A minibinder against an L,D-transpeptidase family protein

The surface our binder covers is made of loops, with histidines and arginines lying among a methionine or two, prolines and aromatic rings. It belongs to an L,D-transpeptidase family protein from Enterobacteriaceae. The structures here are computed and so are the outcomes, so take every effect on binding as a prediction.

Here is the target: MSRLIYNGLTHRLSLLDGDYNVIGIWEAYNNVDSTATMRHVNNGTYSIQDTRTPHLHPGDNADGPYGAYGIIRFNYPGHRGVGVHSGQAHNPRVPGPQHWTMGCIRTTDEAMQKIKDYMSNSPLSTIEVVNSSGPSKMKPNLNKENIDVPAGMYWI

And here is the starting binder, 93 residues long: MKKLVEELFEAVEKNIKRLKKAYENGEDVESLGLKIKVGEDGVEFEILEPKKKELTEESIEFLTFIYNSKKKNYKKLSEEDLKDVISDLQQML

Predicted starting complex, target first:
């Protein structure tokens, strides 16, 4: 069984197999647009819906807001369709996972591809969200040297 | 379920126009205060306390981008995936 950890202070999405085997770490953000009804994802551990492959809607593609790899949906109270995905900004000159969403956690195409490949053989069970305190519309301007991270959270 | 989705697209389009006009006029605007849930037994509505929305030109452009993407693709979706569209459109009200 594999699992995800999203750290909103370090802006890292980590894939683990079991408790201690880190498979990969990628850049991710939960920058929710100020017009969205939802805010950023609260701290907690949420079960994954589609444990073996991300859910891909027909018509989603590399140029769209959700990317070509689908969405890793998790069970978030009160909201359907919350998950992890990649995708493009409405302004293609500002690419990357920092661009805001309507609630989801955005990561890179590389992350989605590698997580999708890994979870096919090691089902993805949960996502743990920690340090979820980033502003809903501001892109983080974080520097490792400026982050006061508790010892247990620094490595993820 | 198709009728609800089409009504939601109309509501979101009107809301984007409302937000755009408010932004252009420098006016304060609140959310519509509506939450929609799609369950096995149909659609439930919940009235929420309206919340003040902070508007930017980028936010309006982003909402338009999401709206156009959903409108282009929703007819290809299964009934179950249409529930995701309903939830996403709700986030835009």
């Amino acid at each position: 069984m594999s699992r995800l950890i999203y750290n909103g202070l370090t802006h890292r999405l980590s894939l683990l197999d079991g408790d201690y085997n880190v498979i990969g770490i990628w850049e991710a953000y939960n920058n929710v647009d100020s017009t969205a009804t939802m805010r950023h994802v609260n701290n907690g551990t949420y079960s994954i819906q589609d444990t073996r492959t991300p859910h891909l809607h027909p018509g989603d593609n590399a140029d769209g807001p959700y990317g070509a790899y689908g969405i890793i949906r998790f069970n978030y109270p009160g909201h359907r369709g919350v998950g992890v995905h990649s995708g493009q900004a409405h302004n293609p000159r500002v690419p990357g996972p920092q661009h805001w969403t309507m609630g989801c956690i955005r990561t890179t195409d590389e992350a989605m591809q590698k997580i999708k490949d890994y979870m096919s053989n090691s089902p993805l069970s949960t996502i743990e969200v920690v340090n979820s305190s980033g502003p809903s519309k501001m892109k983080p301007n974080l520097n490792k040297e400026n982050i006061d991270v508790p010892a247990g959270m620094y490595w993820i | 379920m198709k009728k609800l989705v089409e009504e939601l697209f109309e509501a979101v389009e009107k809301n984007i126009k409302r937000l755009k006009k408010a932004y252009e006029n420098g006016e304060d605007v609140e959310s519509l205060g509506l939450k929609i849930k799609v369950g096995e037994d149909g659609v439930e509505f919940e009235i929420l306390e309206p919340k003040k929305k902070e508007l930017t030109e980028e936010s309006i452009e982003f909402l338009t981008f999401i709206y156009n993407s959903k409108k282009k693709n929703y007819k290809k979706l299964s009934e179950e995936d249409l529930k995701d569209v309903i939830s996403d459109l709700q986030q835009m009200l």

The binder meets the target mainly with its second and third helices and the loop leading into the second. Each round alters the incumbent, our best design so far, and is judged against it.

Round 1. E54D, in the loop before helix 2, ranks far worse than the starting design. Binder E54 hydrogen bonds through its backbone to target S34, whereas the aspartate variant has no reliable placement on the target. Shortening a side chain need not break a backbone bond, so the contacts leave this unexplained.

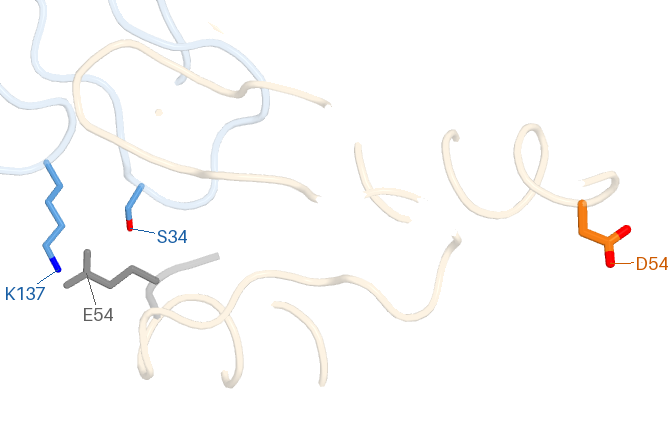
E54D overlaid on the earlier pose near target S34 and K137, with the old side chain gray, the new one orange and target residues blue. Here and below, any dashes link polar atoms that lie close in one sampled model; the description keeps to bonds found in a majority of the models.

Round 2. With D88Y, on helix 3, the design also ranks far worse. The aspartate only grazes target Y66, and with tyrosine the model cannot settle on a complex. Perhaps there is no room here for a large ring.

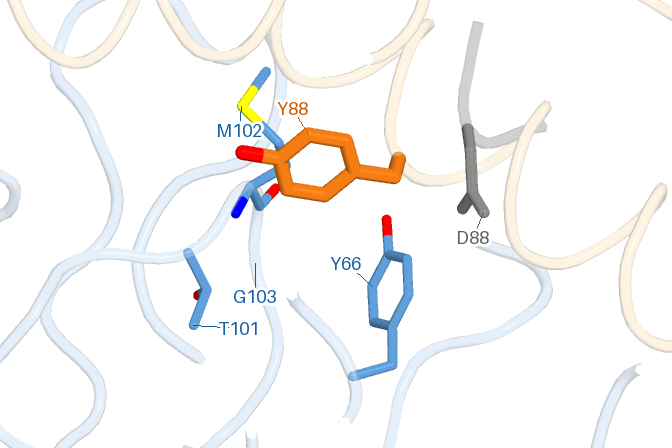
D88Y overlaid on the earlier pose, with target Y66, T101, M102 and G103.

Round 3. S87Y, next door on helix 3, ranks better and becomes the incumbent. The serine rests against target R80 and hydrogen bonds to its backbone. Tyrosine gives up that bond but lies against both R80 and H79, and hydrogen bonds to H79. Meanwhile binder Q91 loses its own bond to H79 and its packing on target M38 and M102. Aromatic rings sit well against histidine and arginine, which plausibly outweighs those losses.

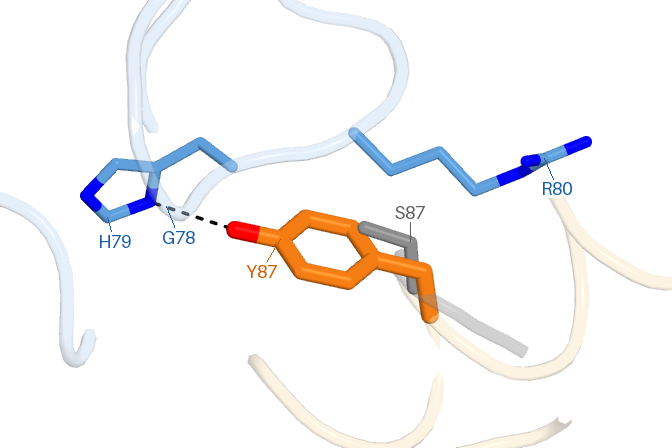
S87Y beside target G78, H79 and R80.

Round 4. Back in the loop, K53T ranks far worse. The lysine lies along target T35 and hydrogen bonds to its backbone; with threonine, no dependable pose emerges. A short, branched side chain probably lacks the reach to do both jobs.

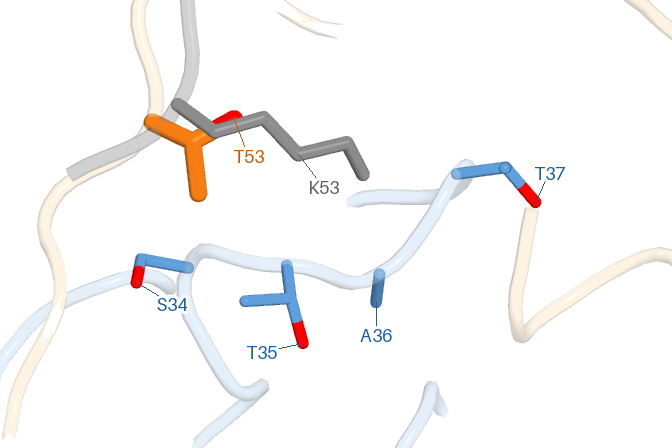
K53T with target S34, T35, A36 and T37.

Round 5. D81E, on helix 3, leaves the design ranking far worse. The aspartate hydrogen bonds to target H55 and nestles against H57, while the glutamate variant cannot be placed with confidence. The charge is the same, so the likely trouble is one extra carbon pushing the carboxylate out of position.

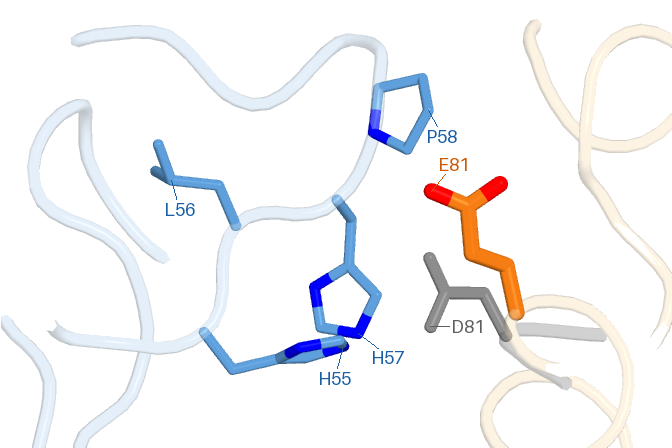
D81E with target H55, L56, H57 and P58.

Round 6. A turn further along, D84S ranks far worse too. Binder D84 forms salt bridges with target R73 and R80, and both touches and hydrogen bonds to H57. The serine version yields no trustworthy complex. A neutral hydroxyl cannot balance two arginines, which suggests that this spot needs the negative charge.

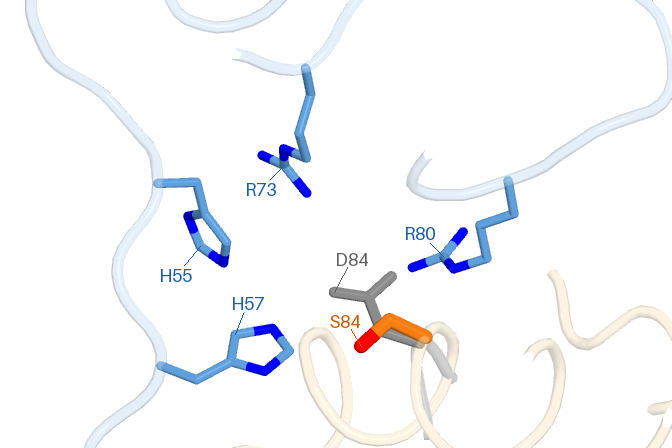
D84S overlaid on the earlier pose, with target H55, H57, R73 and R80.

Round 7. Next is E61L, on helix 2, and the result ranks far worse. The glutamate leans on target H90, and with leucine the binding arrangement becomes uncertain. A polar side chain may be preferred beside this histidine, but that lone contact hardly accounts for so large a drop.

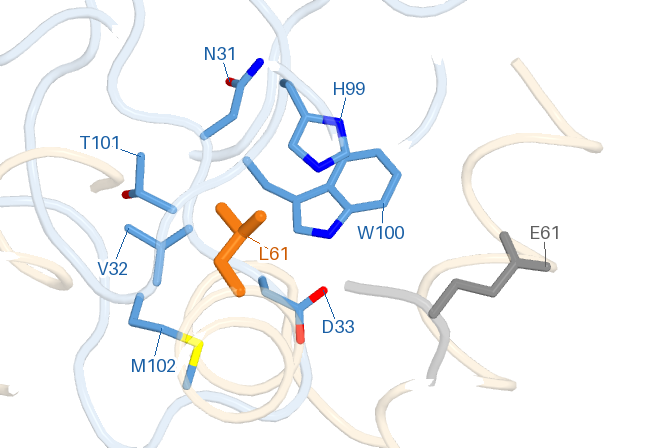
E61L overlaid on the earlier pose, with target N31 to D33 and H99 to M102.

Round 8. S69H, further along helix 2, ranks better, and we carry it forward with Y87. Serine touches only target P65. Histidine keeps that contact, extends to Y66 and adds a hydrogen bond to D60. It seems to suit this corner because it offers both a flat face for the neighboring rings and a nitrogen donor for the carboxylate.

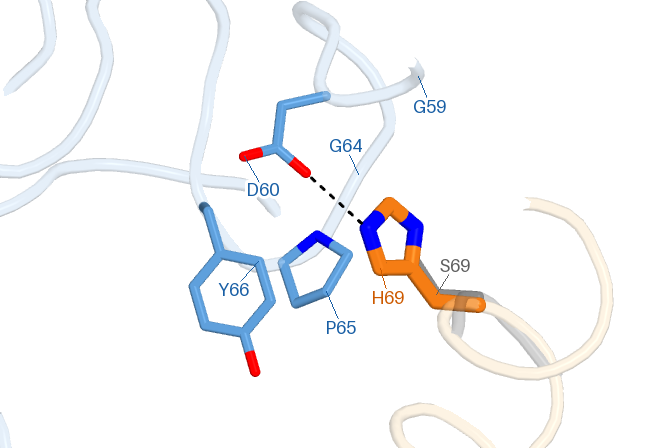
S69H among target G59, D60, G64, P65 and Y66.

Round 9. The pair I86V+Q91N, both on helix 3, ranks better and joins the incumbent. Position 86 makes no lasting contact with the target as either residue. Binder Q91 by now has only a hydrogen bond to target T37. Asparagine bonds to T37 through its own backbone and also hydrogen bonds to the backbones of target T37, M38 and M102. Elsewhere, binder K35 gains a bond to the backbone of target G78, and binder I66 and K70 settle against target M102 and Y66, respectively. Binder D84 and Y87 lose their respective bonds to target H57 and H79. A shorter amide fitting the target's backbone is an appealing explanation, but neither replacement is tested alone, so the credit belongs to the pair.

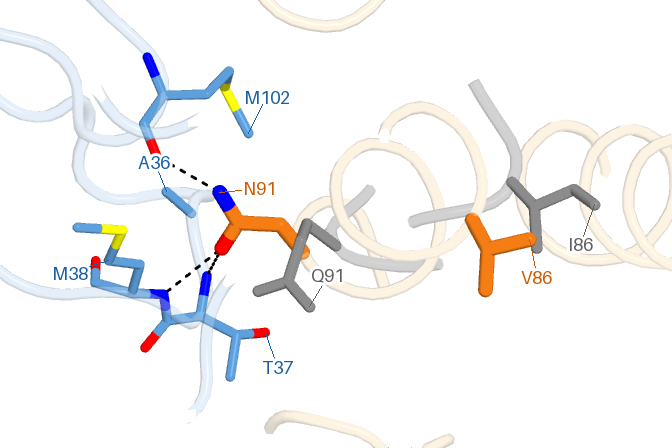
I86V+Q91N, with target A36, T37, M38 and M102.

Round 10. We return to the loop with K53H, which ranks worse. Like lysine, histidine lies against target T35, but its hydrogen bond goes to the backbone of S34 instead of T35. Binder D84 gains packing on target R80 and binder N91 gains a bond to T37, while binder I66 slips off M102. Together with the threonine result, this suggests that lysine's long reach and charged tip serve best here.

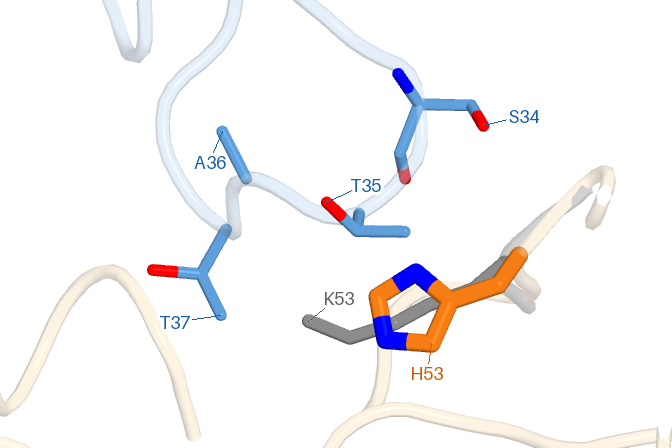
K53H with target S34, T35, A36 and T37.

Round 11. K53E+F62Y, pairing that loop position with one on helix 2, ranks far worse. In the incumbent, K53 holds target T35, and F62 is surrounded by target D33, H90, H99, W100, T101 and M102. The double variant finds no convincing pose. Glutamate cannot donate lysine's hydrogen bond, and tyrosine's hydroxyl could crowd a snug pocket. Either or both might be responsible.

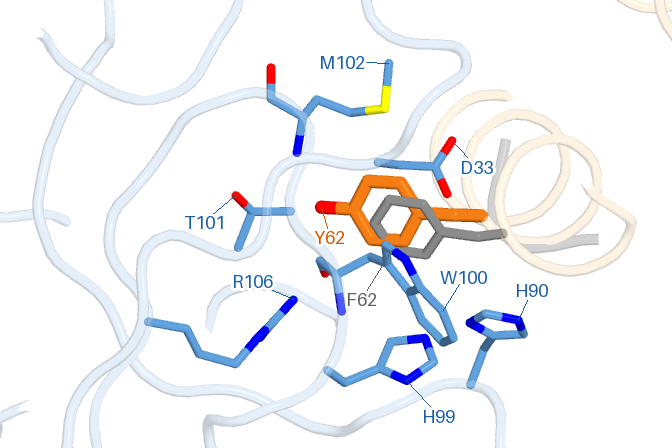
The F62Y part of the pair overlaid on the earlier pose, with target D33, H90, H99 to M102 and R106.

Round 12. L19H, on helix 1, ranks about the same, so the incumbent stays. Leucine has no persistent contact with the target, while histidine reaches target T35. An added contact at the margin need not improve predicted binding.

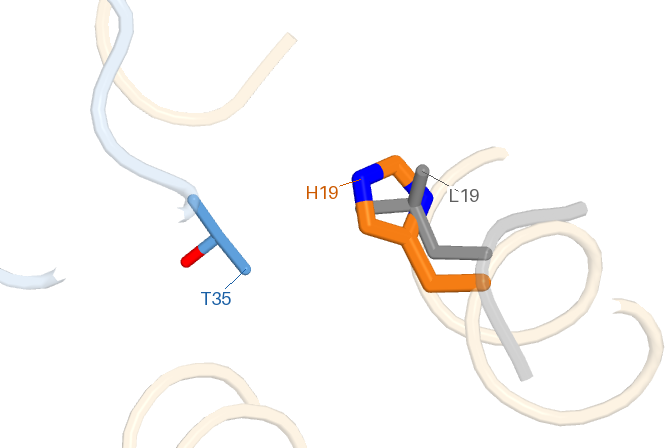
L19H near target T35.

Round 13. On helix 3, E80R ranks far worse. The binder's glutamate forms a salt bridge with target R80 and also bonds to it through its own backbone. The replacement puts a positive charge close to target R73 and R80, and the binder shifts. Binder K83, D84 and Y87 lose their packing on target R80, G81 and H79, respectively. Repulsion probably unseats this stretch of helix.

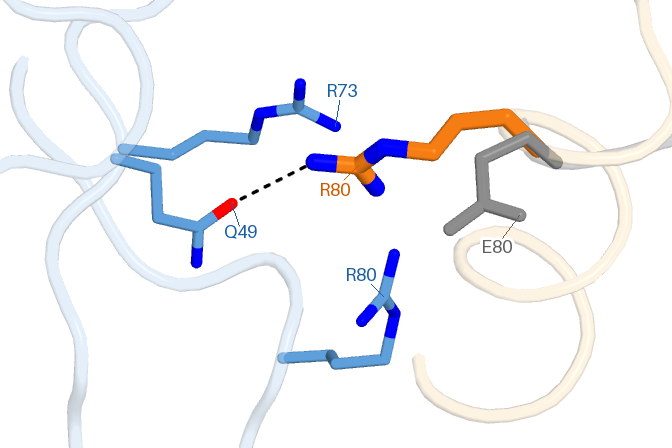
E80R with target Q49, R73 and R80.

Round 14. N73L, late in helix 2, produces a design that ranks far worse. The asparagine sits against target G59, and the leucine variant has no well-defined position on the target. Glycine leaves its backbone exposed, which may favor a compact polar neighbor, though this one contact says little about the size of the effect.

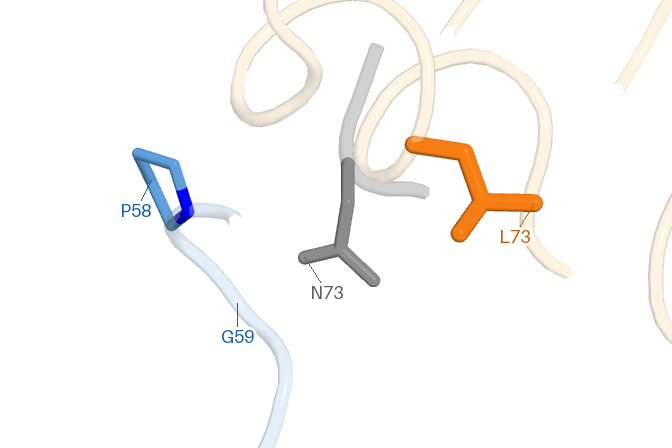
N73L overlaid on the earlier pose, beside target P58 and G59.

Round 15. Y87D, on helix 3, ranks worse. Like tyrosine, aspartate touches target H79 and R80, and it regains the bond to the R80 backbone that serine had. Binder D84 recovers its hydrogen bond to target H57 and packs against H57 and R80, though it leaves G81. So extra hydrogen bonds do not guarantee a better design. Tyrosine has now beaten both serine and aspartate, presumably because its ring covers more surface.

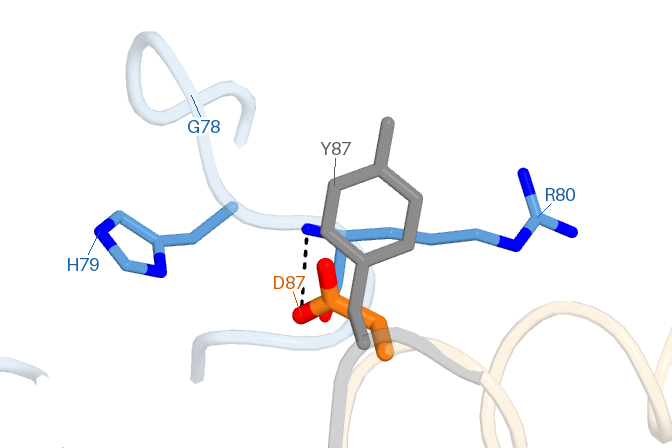
Y87D beside target G78, H79 and R80.

Round 16. E80K, on helix 3, ranks far worse. The glutamate's salt bridge and backbone bond to target R80 disappear, and lysine makes no sustained contact in their place. Binder I66, K83 and D84 also come away from target M102, R80 and G81, respectively. Lysine and arginine point to the same inference: this position needs to complement the target's positive charge.

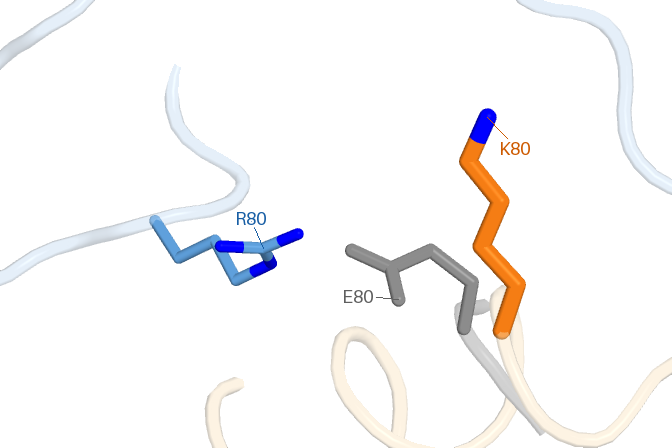
E80K near target R80.

The best design overall is the one from round 9, carrying S69H+I86V+S87Y+Q91N, and it ranks far better than the start, with a confidently predicted interface.

Its sequence is: MKKLVEELFEAVEKNIKRLKKAYENGEDVESLGLKIKVGEDGVEFEILEPKKKELTEESIEFLTFIYNHKKKNYKKLSEEDLKDVVYDLQNML

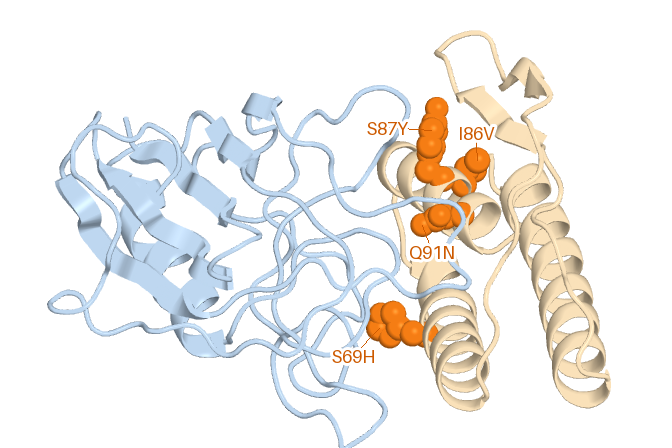
The whole final complex, with the target pale blue, the binder pale orange and the side chains that differ from the start as orange spheres.

So what does this target want? On helix 3, the predictions favor acids at binder positions 80 and 84, facing the target's R73 and R80 patch, and a short aspartate at 81 against target H55 and H57. They favor tyrosine at 87, lying over target H79 and R80. Binder N91 bonds to the backbone around target T37, M38 and M102, though its benefit is seen only together with V86.

On helix 2, they favor histidine at 69, spanning target D60, P65 and Y66, and the original polar E61 and N73. Binder F62 fills the pocket by target W100 and M102, with F65, I66 and K70 covering target P65 and Y66 alongside, although none of these is tested alone. In the preceding loop, the long K53 and E54 are preferred against target T35 and S34.

The predictions argue against positive charge at binder position 80, serine at 84, a bulky ring at 88, leucine at 61 or 73, and shorter side chains at 53 or 54. Even keeping the charge is no safeguard when the length changes, as D81E and E54D show.